Mutations at the interface between a nanobody and Acetobacter YjgF

The site considered here, on the translation initiation inhibitor YjgF from Acetobacter, poses a mixed chemical problem. Its helices and strands present phenylalanine, methionine and tryptophan side chains, alongside an aspartate, an arginine and a loop with exposed backbone groups. A binder has to cover the nonpolar surface while compensating any polar groups that it takes out of water.

Target sequence: MKDKTLTRNARSAASRPHVVQTMGGFVLEGLYAPQFRGMELADQCRAAFEEAVPLLEAHDLTLRDVSRIVCHIADADEFPASFPVFRQFFSTTSPGMTMMWLKNAPSSVPKIMIDLIINVPQDEELEAGAGF

Starting nanobody (VHH) sequence: QWQLVESGGGLVQAGGSLRLSCTASGFTVSSYTMAWYRQTAGNEREWVAFIFPGGITSYAKSVKGRFTISRDNAKNTVYLQMNSLKPEDTAVYYCATASDPWRFDDPTHWGQGTPVTVSS

Modelled complex:
């Protein structure tokens, strides 16, 4: 049964969103709104997080486990409208955020693409001045 | 104590220019997303411009091409250069930031505001 794989691969030159296991946890790579054409960035962002929920649940994870949000942003002027969306999905946690700006991105790519980093506390907890 | 103090507002004719200043204390402006918001009578505050820690700027459609946000890190000051002003730009202008940069929908610190009136 390959329905999910075929559907997502048919829409891009790259890959579909997927969870990758790392030494220190997990990364959910390549989130974007599946039907992003014609959508404003904030709506794309909301759809991307809605897509993330079942993918994380398949690995016994939730958005509350996210330690860092990596945003690939194609439209800096539309990005601030996404602030309520980030608050909606992350209001009870304190993930870090990395903003990567894509200049001159073509309309054939999403206005925002997201990677979610989940660090499981292991040997990544260093004495870098963290108190609690 | 984080504080923001705006200045530079006033009365100007349509087509004119003003430069607003926002001096910060208690934190370094280059380490946080800094914003200008504005509020017209009877309405909620709306964002106008952002400058992110890396220097990338963002503008509302209504001001893109007319307004420029910038900062001077040595003076810990953020500016809003407003050109080609229109009567609909009349508002109280606020400088704002959030101490928690991943919470983008509710700035936690605001200046007192500086009124701008654009007459026709």
């Amino acid at each position: 049964m390959k329905d999910k794989t075929l559907t997502r691969n048919a829409r891009s030159a790259a890959s579909r969103p997927h969870v990758v296991q790392t030494m220190g946890g997990f990364v959910l790579e390549g989130l974007y709104a599946p039907q992003f054409r014609g959508m404003e960035l904030a709506d794309q962002c909301r759809a991307a997080f809605e897509e993330a929920v079942p993918l994380l649940e398949a690995h016994d994870l939730t958005l509350r486990d996210v330690s860092r949000i990596v945003c690939h942003i194609a439209d800096a002027d539309e990005f601030p409208a996404s602030f309520p969306v980030f608050r909606q999905f992350f209001s009870t946690t304190s993930p870090g955020m990395t903003m990567m700006w894509l200049k001159n991105a073509p309309s054939s790519v999403p206005k925002i693409m997201i990677d979610l980093i989940i660090n499981v506390p292991q040997d990544e907890e260093l004495e870098a001045g963290a108190g609690f | 104590q984080w504080q923001l103090v705006e200045s530079g507002g006033g009365l100007v004719q349509a087509g004119g220019s003003l430069r607003l200043s926002c001096t910060a204390s208690g934190f370094t402006v280059s380490s946080y997303t800094m914003a200008w918001y504005r509020q017209t009578a009877g309405n909620e505050r709306e964002w106008v411009a952002f400058i992110f820690p890396g220097g990338i700027t963002s503008y509302a459609k209504s001001v893109k091409g007319r307004f420029t946000i910038s900062r001077d890190n040595a003076k810990n000051t953020v500016y809003l250069q407003m050109n080609s002003l229109k009567p609909e730009d009349t508002a109280v202008y606020y400088c704002a930031t959030a101490s928690d940069p991943w919470r983008f929908d509710d700035p936690t610190h605001w200046g007192q505001g500086t009124p701008v009136t654009v007459s026709s």

All structures and outcomes below are predictions, with no affinity measurements behind them. Residues are numbered sequentially along each chain, without an antibody numbering scheme.

In the starting model, the binder's CDR2 lies over the nonpolar surface. F50 meets target P80 and F83, F52 meets target F79, F83, M99 and W101, and I56 rests against target W101. Binder S58 and Y59 form hydrogen bonds with target A76 and D77, respectively. From the framework, W47 touches target P80 and K64 forms a salt bridge with target D77. CDR3 reaches target F83, P84, R87 and the adjoining loop. Each trial is made from the running best, initially this design, and compared with it.

Trial 1. With the binder mutations F52Q and Y59V, predicted affinity falls sharply, and the starting design is retained. The F52 ring lies among target F79, F83, M99 and W101, where a polar glutamine amide would probably be a poor substitute. Y59 bonds to target D77 through its backbone, which valine could in principle still do. The variant cannot be placed reliably on the target, so its contacts are unknown, and the effects of the two mutations are not separated.

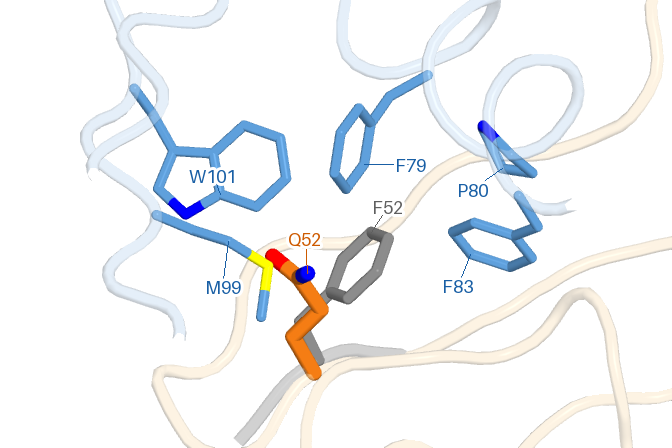
F52Q, with the variant laid onto the earlier design's pose, showing the old side chain in gray, the new one in orange, and target F79, P80, F83, M99 and W101 in blue. These views use one predicted model apiece and draw its polar contacts as dashes; the text goes by what most predictions agree on, which may be fewer bonds.

Trial 2. S58I, in CDR2, is expected to reduce affinity greatly and is not kept. Serine forms a hydrogen bond with the backbone of target A76 and sits against target P80. Isoleucine has no hydroxyl and is considerably larger, so it may both remove a polar contact and crowd the helix. This remains an inference, since the variant has no dependable bound model.

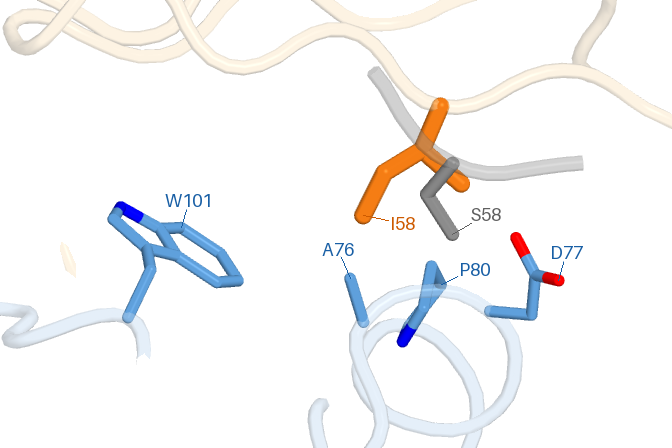
S58I beside target A76, D77, P80 and W101.

Trial 3. The CDR3 mutation W102N makes the modelled interaction stronger. Tryptophan lies against S94 and P95 of the target loop, whereas asparagine hydrogen-bonds to the P95 backbone and touches target G96. Elsewhere, binder D105 loses its contact with target P84. A compact amide plausibly suits this stretch of exposed main chain better than a broad ring does. The variant becomes the running best.

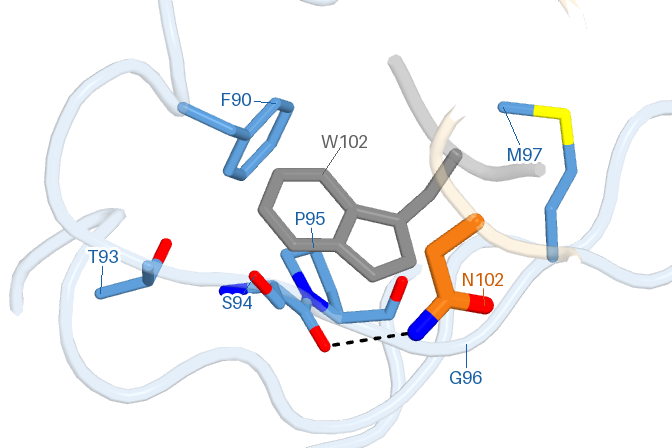
W102N with target F90, T93, S94, P95, G96 and M97.

Trial 4. When I56L and Y59H are introduced together, the modelled interaction gets much weaker, and neither is carried forward. In the running best, I56 contacts target W101 and the Y59 backbone bonds to target D77. Leucine remains nonpolar but branches at a different carbon, while histidine offers a smaller, more polar ring. No reliable arrangement of the complex emerges, and this trial alone cannot assign the loss to either mutation.

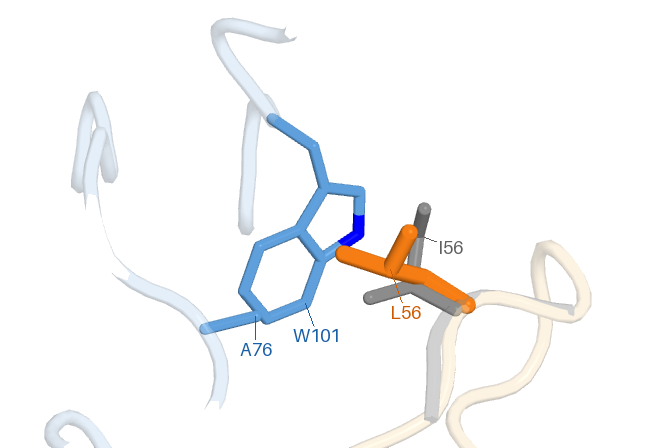
I56L next to target A76 and W101.

Trial 5. The pair I56V and S58T is expected to reduce affinity substantially, leaving the running best unchanged. V56 preserves the contact with target W101. T58 keeps serine's contacts with the target A76 backbone and P80, and adds hydrogen bonds to target D77, including its backbone. These contacts do not explain the loss, which could stem from either mutation or both. Additional hydrogen bonds in a model need not mean higher predicted affinity.

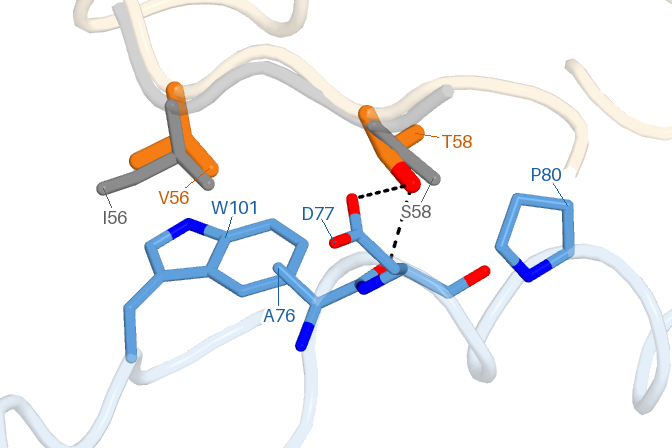
S58T and I56V with target A76, D77, P80 and W101.

Trial 6. F52I brings a steep fall in predicted affinity and is set aside. The variant's placement is uncertain, so only the original contacts with target F79, F83, M99 and W101 can guide interpretation. Isoleucine is hydrophobic but lacks the reach and flat face of phenylalanine. The result suggests that this aromatic and sulfur-containing patch calls for a ring, and that nonpolar character alone is insufficient.

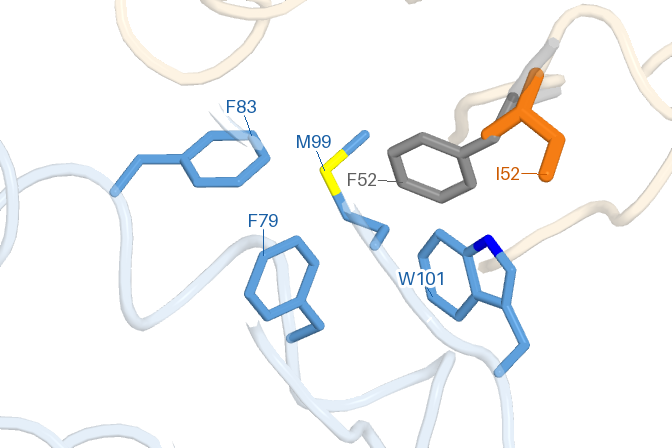
F52I among target F79, F83, M99 and W101.

Trial 7. With I56F, the modelled interaction is far weaker, and the running best keeps isoleucine. That residue contacts target W101, against which a phenyl ring might in principle stack. However, the variant yields no trustworthy bound structure. One possible reading is that the space beside the target tryptophan accommodates a compact side chain more easily than a rigid ring.

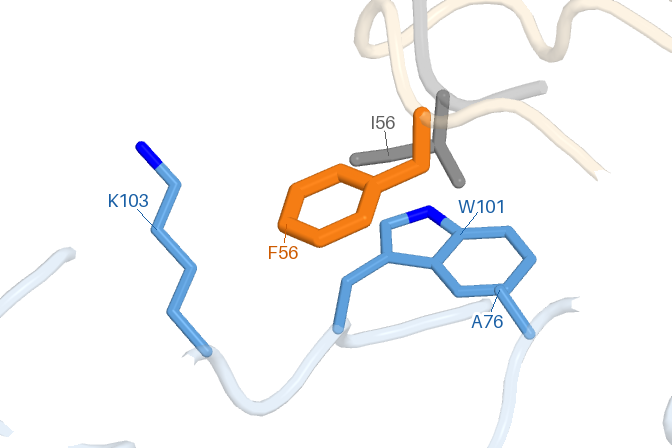
I56F near target A76, W101 and K103.

Trial 8. S58H is combined with N102Y, and predicted affinity falls by a wide margin, so both are dropped. The original residues are small and polar, with S58 bonding to the backbone of target A76 and N102 to that of target P95. Rings would hold their polar groups at different distances, although the model is too uncertain to show new contacts. Neither mutation is isolated, and bulk at 102 is an incomplete explanation because the starting design accommodates tryptophan there.

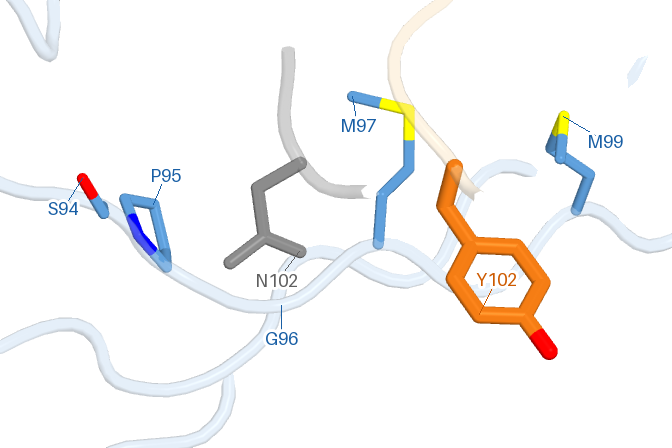
N102Y, with the variant laid onto the earlier design's pose, beside target S94, P95, G96, M97 and M99.

Trial 9. On its own, I56L is expected to reduce affinity markedly and is not adopted. It is therefore sufficient for a loss like that in trial 4, although the effect of Y59H remains unknown. Whether leucine keeps the contact with target W101 cannot be judged, as the complex is poorly defined. Because leucine and isoleucine are isomers, shape is the likely cause. Branching at the beta carbon, next to the backbone, may fit the target better or help maintain the CDR2 conformation.

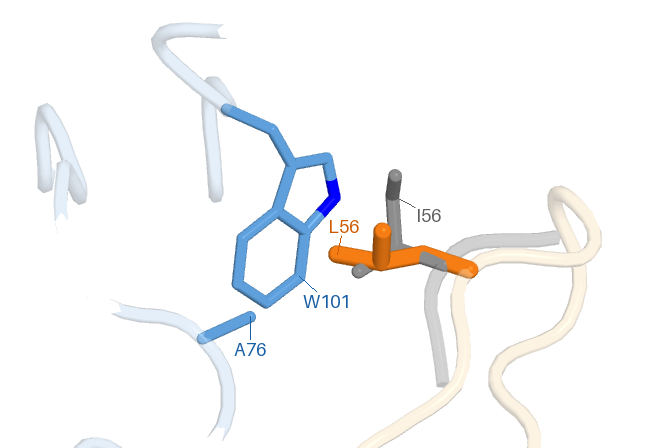
I56L shown with target A76 and W101.

Trial 10. S58I, now in the background containing N102, again makes the modelled interaction much weaker and is discarded. Serine's contacts with the target A76 backbone and P80 give way to a complex with no settled geometry. The agreement with trial 2 suggests a local preference at position 58 that the change in CDR3 does not relieve.

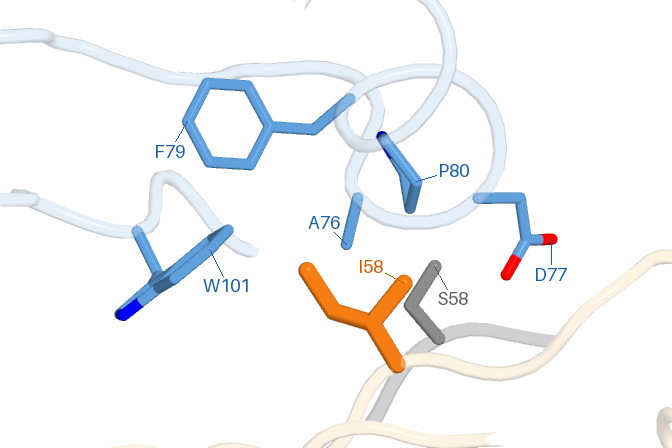
S58I with target A76, D77, F79, P80 and W101.

Trial 11. With F52Y, predicted affinity rises. Tyrosine retains the contacts with target F79, M99 and W101 but no longer touches target F83, and binder D106 comes into contact with target R87. Unlike glutamine and isoleucine, tyrosine preserves the aromatic ring, which probably accounts for its being tolerated. The gain itself is less clear, since no hydrogen bond from the new hydroxyl to the target is seen. Y52 joins N102 in the running best.

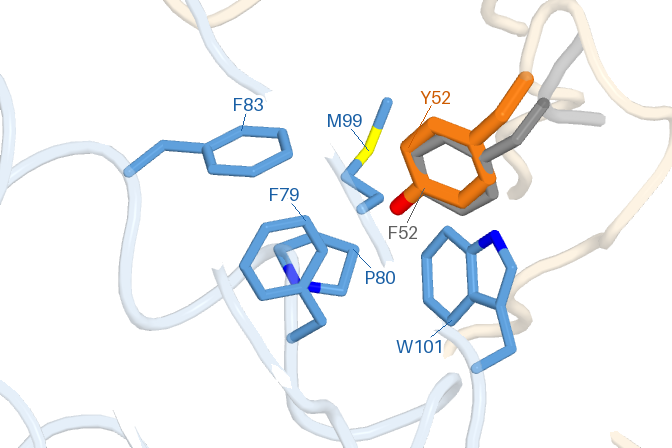
F52Y among target F79, P80, F83, M99 and W101.

Trial 12. D100Y, in CDR3, causes a large fall in predicted affinity, so aspartate stays. In the running best, D100 forms a hydrogen bond with S94 of the target loop. Tyrosine can also form hydrogen bonds, but it is uncharged and carries its hydroxyl much farther from the backbone. Loss of the short polar link or distortion of CDR3 could be responsible, and there is no credible bound model to distinguish them.

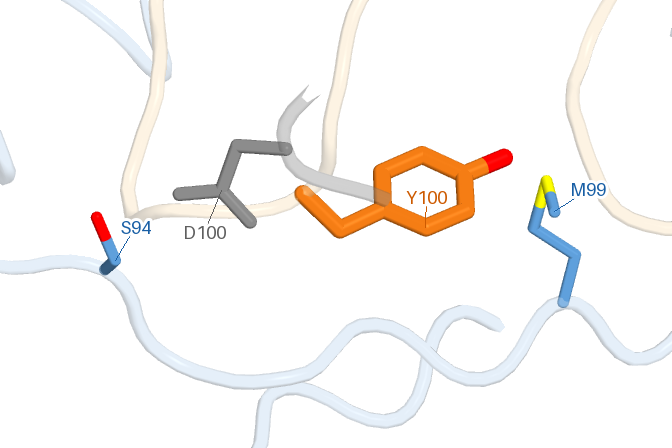
D100Y, with the variant laid onto the earlier design's pose, near target S94 and M99.

Trial 13. After F104L, the modelled interaction gets far weaker, and the running best stands. At this stage F104 lies against target F79, F83, M97 and M99, spanning helix and strand residues. The leucine variant cannot be positioned with confidence. Its smaller, nonplanar side chain presumably fills this space less completely, echoing the result for isoleucine at position 52.

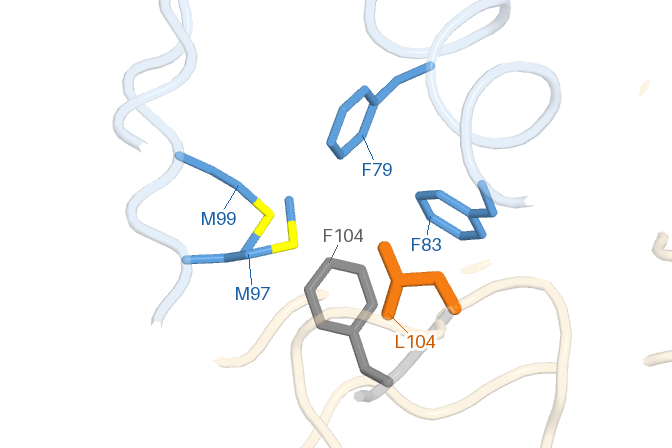
F104L among target F79, F83, M97 and M99.

Trial 14. Together, I56V and D105Y are expected to enhance affinity greatly. V56 maintains the contact with target W101 and, like isoleucine, is beta-branched. Y105 gives up aspartate's salt bridge with target R87 but keeps the backbone hydrogen bond to that residue and the contact with target F83. It also rests against target F86 and R87. Broader nonpolar burial may outweigh a charge pair, which is costly to desolvate, but neither mutation is tested alone. Valine's acceptability here casts suspicion on S58T in trial 5, although the backgrounds differ. Both mutations enter the running best.

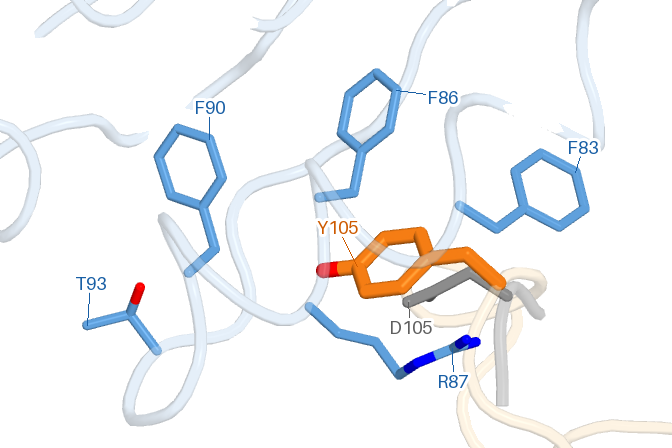
D105Y with target F83, F86, R87, F90 and T93.

Trial 15. With Y105I, predicted affinity falls, and tyrosine is retained. Isoleucine keeps the contact with target F83 and the backbone hydrogen bond to target R87, and it reaches target M97, but it no longer lies against F86 or R87. Binder D106 gains a salt bridge with R87. Meanwhile, binder Y52 loses contact with target F79, and binder D100 and N102 lose their hydrogen bonds to target S94 and the M97 backbone, their respective partners in the running best. The tyrosine ring thus appears both to cover the helix and to help seat other parts of the binder.

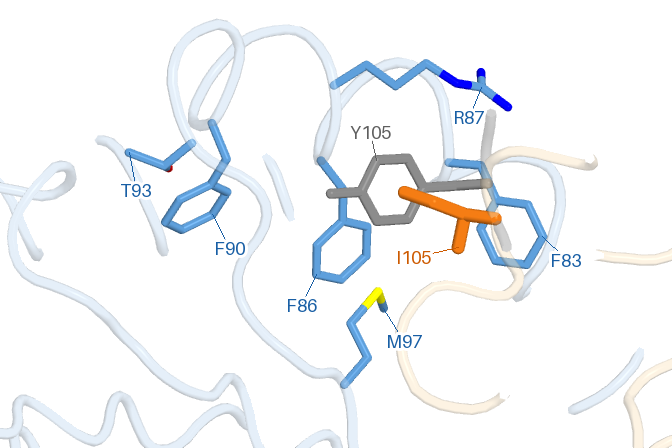
Y105I with target F83, F86, R87, F90, T93 and M97.

The best design overall is that of trial 14. It carries F52Y, I56V, W102N and D105Y, has a confidently modelled interface, and is predicted to bind far more strongly than the starting design.

Final nanobody sequence: QWQLVESGGGLVQAGGSLRLSCTASGFTVSSYTMAWYRQTAGNEREWVAFIYPGGVTSYAKSVKGRFTISRDNAKNTVYLQMNSLKPEDTAVYYCATASDPNRFYDPTHWGQGTPVTVSS

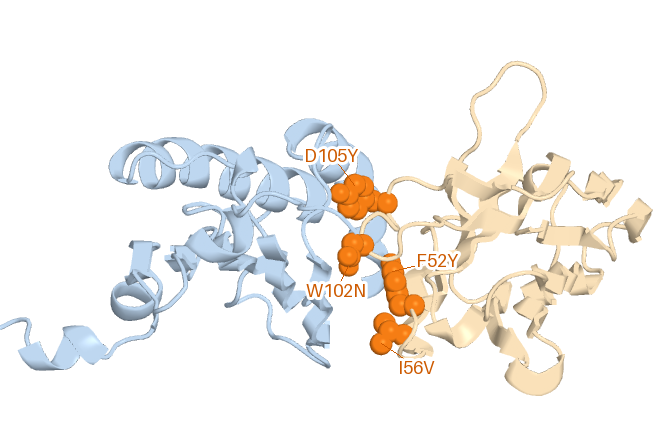
The whole final complex, with the target in pale blue, the binder in pale orange, and the side chains that differ from the start as orange spheres.

The predictions favor a binder that covers this target's nonpolar surface with aromatic rings. Binder Y52 meets target F79, M99 and W101, binder F104 meets target F79, F83, M97 and M99, and binder Y105 meets target F83, F86 and R87. The aliphatic replacement tried at each of these positions lowers predicted affinity. Binder W47 and F50 add cover around target P80, and binder Y59 and K64 engage target D77, but none of these is varied alone.

Around the rings, the models prefer compact side chains: isoleucine or valine at 56, serine at 58, aspartate at 100 and asparagine at 102. The polar ones supply short hydrogen bonds to the target's backbone or to its S94. Substitutions to avoid are leucine or phenylalanine at 56, isoleucine at 58 and tyrosine at 100. Glutamine at 52, valine or histidine at 59, threonine or histidine at 58 and tyrosine at 102 are also suspect, though they appear only in paired mutations.